# Mutating a nanobody against a bacterial BRCT domain protein

The target is a BRCT domain-containing protein from Pseudomonadota: MTKSYLLVFSDKTGTKDEVKLALNKMTKVKTWRTDMPNCFYVISDNSAQELYEEFTSIRGTSGRFLFAETASNRQGLLPSDTWYLLKNKKLKSKET

The starting binder is a 120-residue nanobody: QVQLQESGGGLVQAGGSLRLSCAASGSTSGITFMGWYRQAPGKQRELLASITSLGIINYADSVKDRFTISRDNAKNTVYLQINSLKPEDTAVYYCNSAKTGGTGDPTTYWGQGTQVTVSS

This is the structural model for those sequences.
Amino acid sequence: MTKSYLLVFSDKTGTKDEVKLALNKMTKVKTWRTDMPNCFYVISDNSAQELYEEFTSIRGTSGRFLFAETASNRQGLLPSDTWYLLKNKKLKSKET
Amino acid sequence: QVQLQESGGGLVQAGGSLRLSCAASGSTSGITFMGWYRQAPGKQRELLASITSLGIINYADSVKDRFTISRDNAKNTVYLQINSLKPEDTAVYYCNSAKTGGTGDPTTYWGQGTQVTVSS
Repeated sequence: MTKSYLLVFSDKTGTKDEVKLALNKMTKVKTWRTDMPNCFYVISDNSAQELYEEFTSIRGTSGRFLFAETASNRQGLLPSDTWYLLKNKKLKSKET
Repeated sequence: QVQLQESGGGLVQAGGSLRLSCAASGSTSGITFMGWYRQAPGKQRELLASITSLGIINYADSVKDRFTISRDNAKNTVYLQINSLKPEDTAVYYCNSAKTGGTGDPTTYWGQGTQVTVSS
């Protein structure tokens, strides 16, 4: 079952670009978006434990981070493309 | 309460090899990560190799062809074989472990480090 996650992380875990590279290397990540510092939205078929283990293997333990699954009980002020990702668990198709 | 003891460092000539060991003792159940870092003077600590409880192994690109991590679960020991050593590999090498935070145990653990010096 495909799930949406928040990934929040400390500065010692990595820069935003280093975390982007790590997520792109992860076999357990289907796609992601980011709209704010130190936070990614991550789509995966895997558990938080499996994501934690793969992410830790790449970024190590010098910083803190949390993968937390989001459910329908969530609300905020976010771009429409991020809401699409959270609701549909895939990136929005572009049509003009 | 995990204690990590590194060994196997020393002085070696360029092109040589060393095998570093990290023995874990204390409350070792629940460890999810074992890894090797190094830090040269004036540089930041760099993750070199890691092995997780699910068996995921990762290497930094700078060392992936020369370094090999392995684990002996019976001895609670992780090894780093470091081959084809260069003067640029001179650093203090640190063992590191972590338990998952999901149990309420708030822990990463570091060894005291072992010096590796590569002469030209």

The site on the target comprises helical residues K25, Q49, E50, Y52, E53, E54, T56, S57, I58 and R59, with loop residues T27, K28, G60 and T61. Numbering is sequential along each chain and follows no antibody scheme. All structures and outcomes here are computed, and none has been tested in the laboratory.

Each design is built from, and compared with, the current lead. At first this is the starting nanobody, which cannot be placed reliably on the target, so its residues have no assignable contacts.

## T32I + L54D

What happens when CDR1 trades a hydroxyl for a hydrophobic side chain and CDR2 gains an acid? The predicted effect is negative. The placement stays uncertain, so contacts cannot explain the result, and neither mutation is kept.

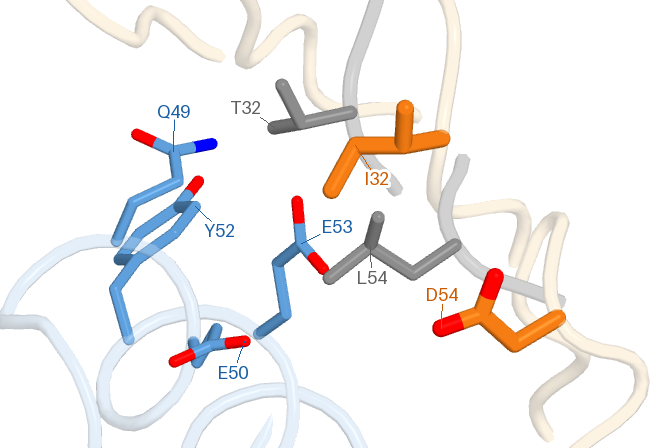
T32I + L54D near target Q49, E50, Y52 and E53, with old side chains in gray, new ones in orange and target residues in blue. The close-ups each come from a single predicted structure, whose polar contacts are dashed; the text goes by what most predictions agree on, which may be fewer bonds.

## F33H + N58R

Does a more polar ring in CDR1 help, together with a long cation in CDR2? The pair is expected to reduce affinity. No dependable binding mode emerges to show why, and the current lead stands.

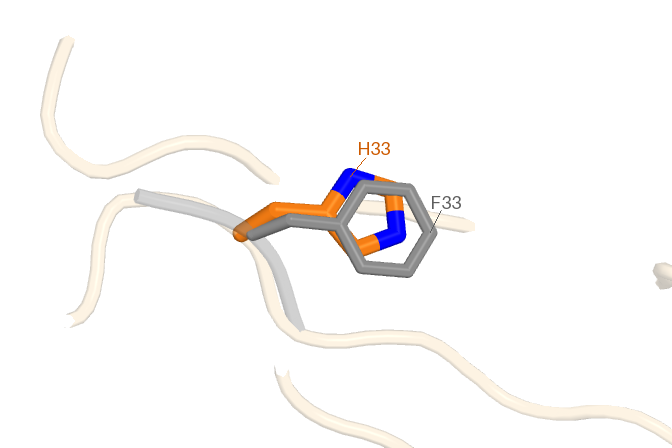
F33H, with the old binder overlaid on the new pose and no target residue near enough to draw.

## T32P + S53K

Proline restricts the CDR1 backbone, while lysine replaces a small CDR2 hydroxyl. How does the complex respond? These mutations are predicted to destabilize it. Its geometry remains unresolved, and both are dropped.

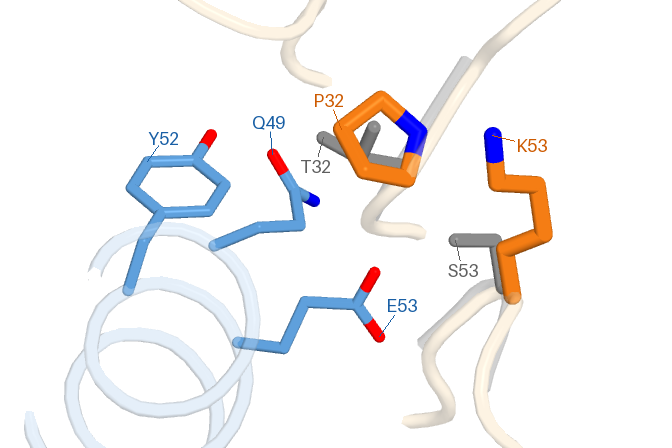
T32P + S53K beside target Q49, Y52 and E53.

## I56V + Y59Q

What follows from shortening an aliphatic side chain and removing an aromatic ring, both in CDR2? The modelled interface deteriorates. With no trustworthy placement, the cause is unclear, and the starting sequence is retained.

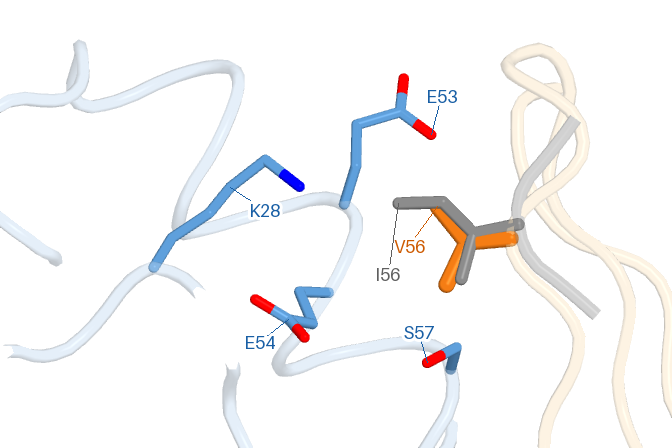
I56V with target K28, E53, E54 and S57.

## F33D + N58E

How does the nanobody fare with new acids in both CDR1 and CDR2? The predicted effect is negative, and the pair is set aside. The binder still has no settled position from which to read a reason.

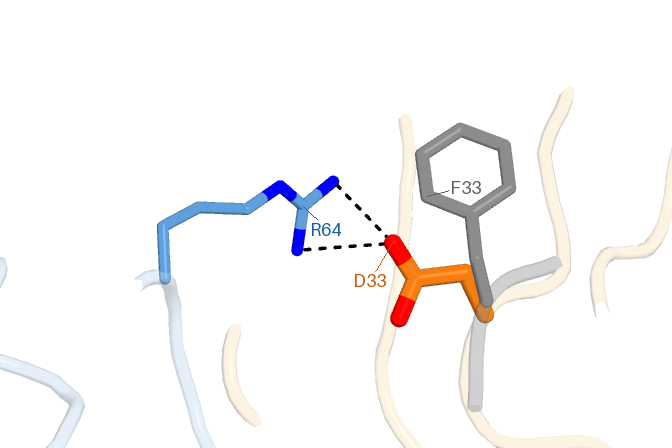
F33D near target R64, with the old binder overlaid on the new pose.

## T28I + T107V

Threonines in CDR1 and CDR3 become hydrophobic while keeping their branched shape. Does this matter? Expected affinity is essentially unchanged. The pose is still undetermined, and neither mutation is adopted.

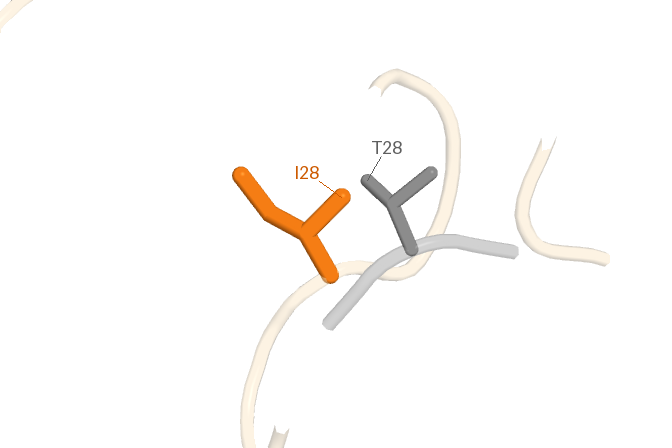
T28I, with no target residue close enough to show.

## T32N + T100K

What do an amide in CDR1 and a positive charge in CDR3 bring? Together they are predicted to destabilize the complex. There are no reliable contacts to interpret, and the current lead stays.

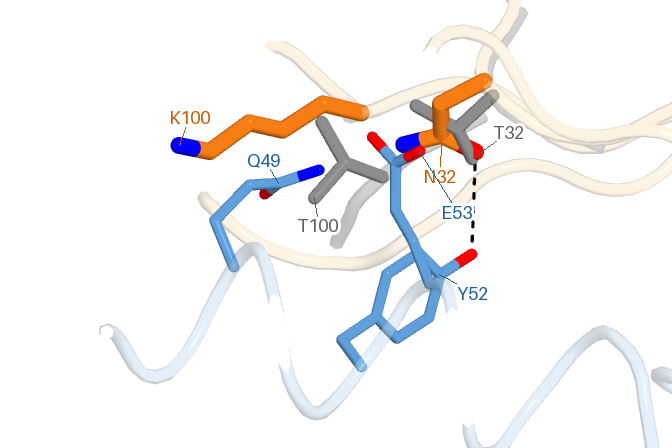
T32N + T100K near target Q49, Y52 and E53.

## N58T + N96Q

An asparagine in CDR2 becomes a branched alcohol, and another in CDR3 grows by a methylene. What is the result? The modelled interface deteriorates, for reasons the uncertain placement leaves open. Both mutations are discarded.

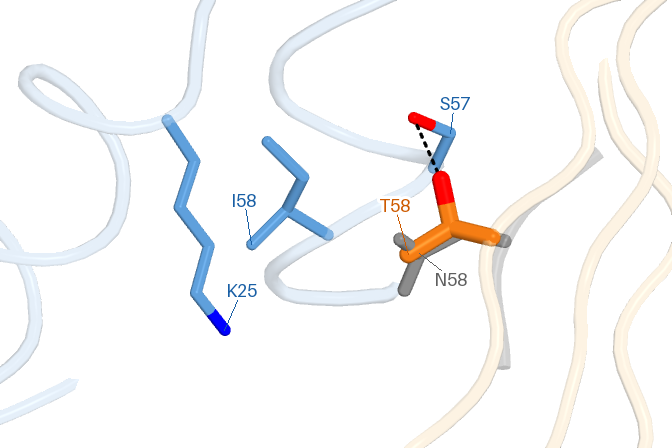
N58T alongside target K25, S57 and I58.

## I56F + G101S

CDR2 gains an aromatic ring, and a flexible CDR3 glycine becomes serine. How does this compare with the starting nanobody? The pair is expected to enhance affinity greatly and becomes the current lead.

The binder now takes a defined position, with F56 lying against target K28, E53 and E54. Although these residues have charged tips, their methylene groups offer a surface that a flat, nonpolar ring can cover. Binder S101 makes no persistent contact. The ring is therefore the likelier cause, though an effect of serine on the loop cannot be excluded.

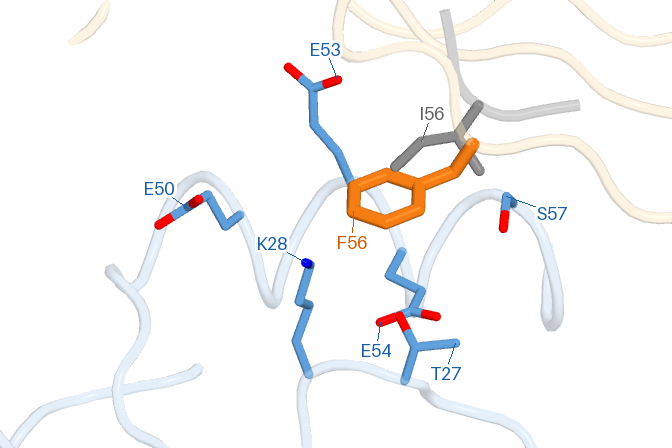
I56F among target T27, K28, E50, E53, E54 and S57.

## F56I + T100S

Binder F56 rests on target K28, E53 and E54, and binder T100 in CDR3 leans on target Y52. What if the first returns to isoleucine and the second loses its methyl group? The predicted effect is strongly negative, so the current lead stands.

The defined pose disappears even though binder S101 remains. This supports a need for the ring, but the change at binder position 100 may contribute too.

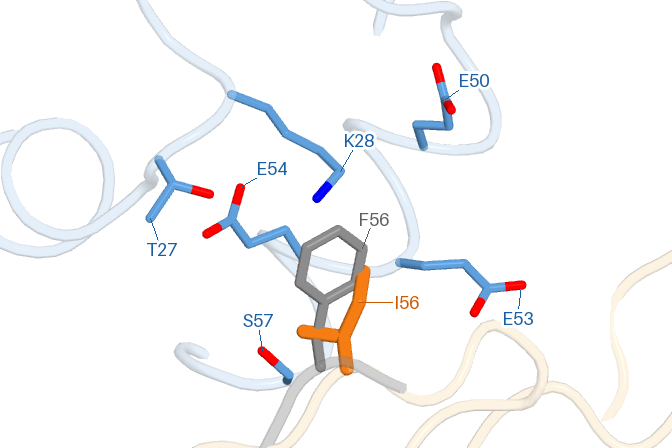
F56I with target T27, K28, E50, E53, E54 and S57.

## T52K + N96L

In CDR2, binder T52 hydrogen-bonds to target E53 and sits against both it and target S57. In CDR3, binder N96 hydrogen-bonds to target T61. Can lysine and leucine take over? They are predicted to destabilize the complex severely and are not kept.

The binder can no longer be placed. Lysine could complement a glutamate but may be too long this close to the helix, and leucine's side chain cannot form hydrogen bonds. Either could be responsible.

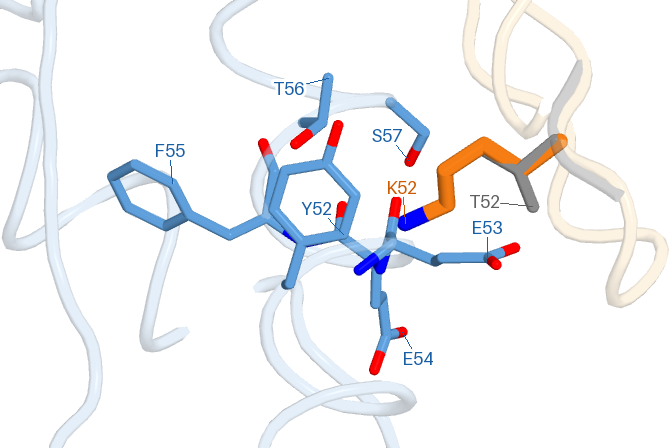
T52K near target Y52 through S57, with the variant overlaid on the earlier design's pose.

## F33L + S53N

Binder F33 in CDR1 covers target T56, S57, G60 and T61, while binder S53 in CDR2 hydrogen-bonds to target E53 through both backbone and side chain. How do leucine and asparagine serve here? The modelled interface deteriorates sharply, and the pair is dropped.

No reliable pose survives. Leucine probably covers the end of the helix less well than a flat ring, and an amide may not fit where the hydroxyl does, but the effects cannot be separated.

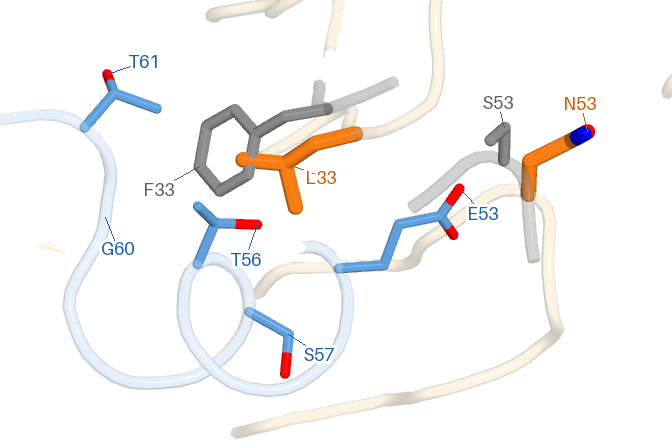
F33L + S53N facing target E53, T56, S57, G60 and T61.

## F33S + S50T

Binder F33 spans the end of the target helix, and binder S50 in CDR2 touches target S57 and hydrogen-bonds to its backbone. What comes of shrinking the former and enlarging the latter? This design is expected to reduce affinity substantially, leaving the current lead in place.

Binder T50 preserves the serine's interactions, whereas binder S33 only grazes target T56 and T61. The lost ring surface is the more plausible explanation, though it is not tested alone.

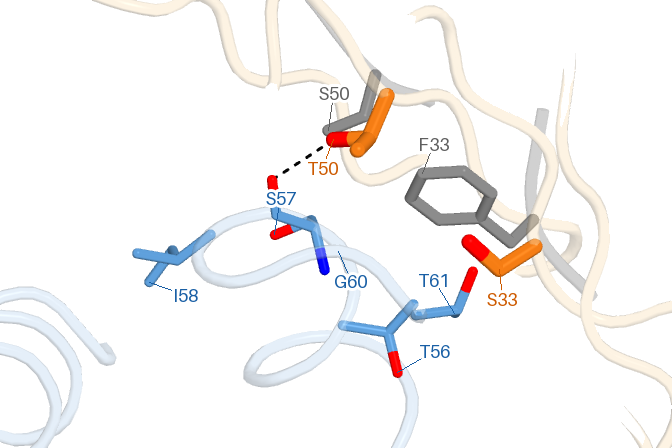
F33S + S50T with target T56, S57, I58, G60 and T61.

## S53N + F56H

Binder S53 hydrogen-bonds to target E53, and binder F56 lies across target K28, E53 and E54. Do an amide and an imidazole suit this charged patch? The predicted effect is heavily negative, and neither is carried forward.

The placement becomes uncertain again. Histidine is aromatic but smaller and more polar than phenylalanine, so it may cover the methylene surface poorly. However, S53N also appears in the earlier design with F33L and could account for both losses.

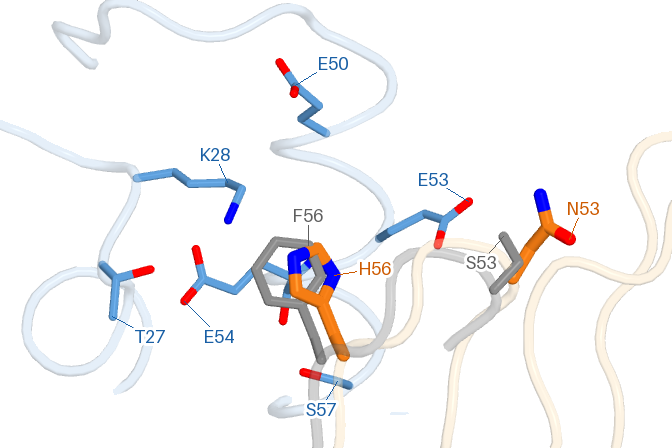
F56H + S53N near target T27, K28, E50, E53, E54 and S57.

## S53G + T100R

Binder S53 offers its hydroxyl to target E53, and binder T100 contacts target Y52. What happens with no side chain at the first position and a long, charged one at the second? The mutations are predicted to destabilize the complex markedly and are discarded.

Binder G53 keeps the backbone hydrogen bond to target E53, but the side-chain bond is gone. Binder R100 leaves the tyrosine and merely brushes target Q49. Both losses probably count.

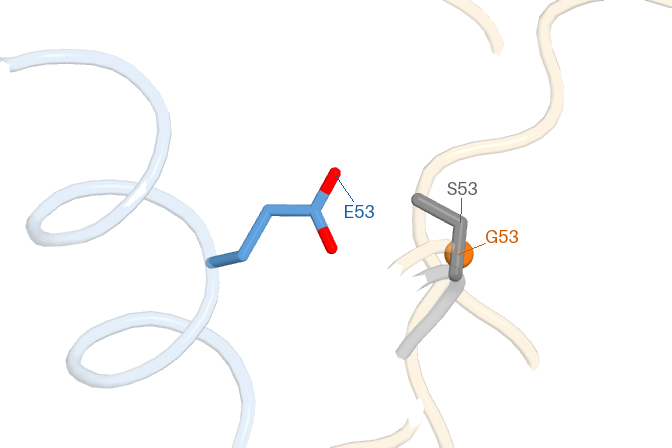
S53G next to target E53.

## A98L + T100N

In CDR3, binder A98 hardly reaches target Y52 and T61, while binder T100 rests against that tyrosine. What do leucine and asparagine change? The modelled interface improves greatly, and this design becomes the current lead.

Binder L98 now sits against target T61, whose methyl group suits a hydrophobic partner. Binder N100 keeps the contact with target Y52 and adds a hydrogen bond to it. Elsewhere, binder L54 gains contact with target Q49, binder F56 reaches target E50, and the backbone of binder Y59 hydrogen-bonds to target K25. The whole nanobody seems to seat more closely, though neither mutation can be credited alone.

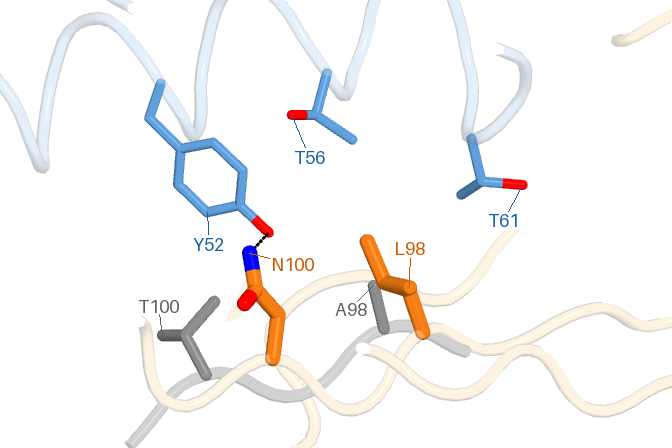
A98L + T100N beside target Y52, T56 and T61.

## G104K + T108L

Also in CDR3, binder G104 has no lasting contact with the target, and binder T108 only skims target T61. How do lysine and leucine fare? They are expected to enhance affinity, and both join the current lead.

Binder L108 settles against target T61, plausibly extending the nonpolar cover provided by binder L98. Binder K104 finds no stable partner, so the contacts do not explain any part it may play.

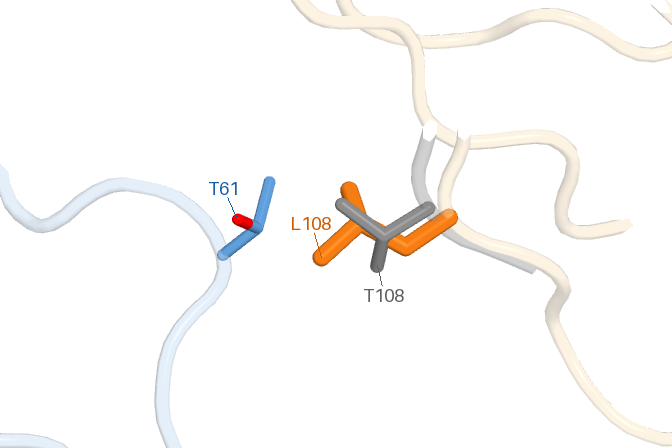
T108L next to target T61.

## What this target wants from a binder

The best design overall carries I56F + A98L + T100N + G101S + G104K + T108L. Its interface is modelled with confidence, and its predicted binding is far better than that of the starting nanobody.

Its sequence is: QVQLQESGGGLVQAGGSLRLSCAASGSTSGITFMGWYRQAPGKQRELLASITSLGFINYADSVKDRFTISRDNAKNTVYLQINSLKPEDTAVYYCNSLKNSGTKDPTLYWGQGTQVTVSS

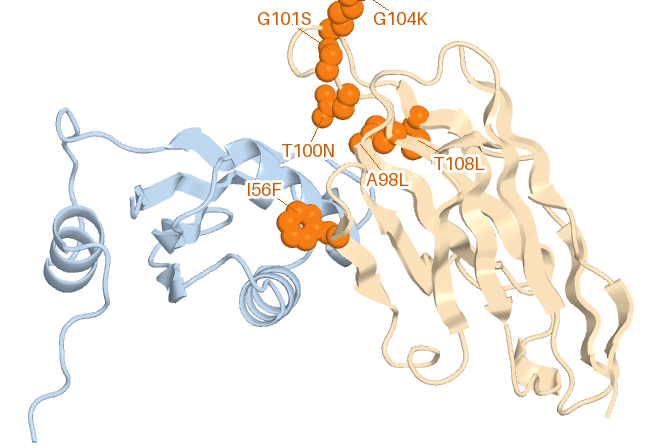
The whole final complex, with the target in pale blue, the binder in pale orange and side chains that differ from the start as orange spheres.

The predictions favor large nonpolar rings at two binder positions: F56 over target K28, E50, E53 and E54, and F33 over target T56, S57, G60 and T61. They also favor leucines at binder positions 98 and 108 against target T61, while binder L54 lies along target Q49, E50 and E53.

Between these patches, compact polar side chains supply hydrogen bonds. Binder T52 and S53 engage target E53, binder T32 and N100 engage target Y52, and binder S50 and N58 reach the backbone of target S57. Binder N58 and the backbone of binder Y59 also hold target K25.

The predictions disfavor smaller or more polar replacements for either phenylalanine, loss of the hydroxyl at binder position 53, and long cations at binder positions 52, 53 or 100, despite the acidic target helix. Because every design changes two residues, these preferences are inferences. Together they suggest that fitting the surface and placing short hydrogen-bonding groups matter more here than matching its charge.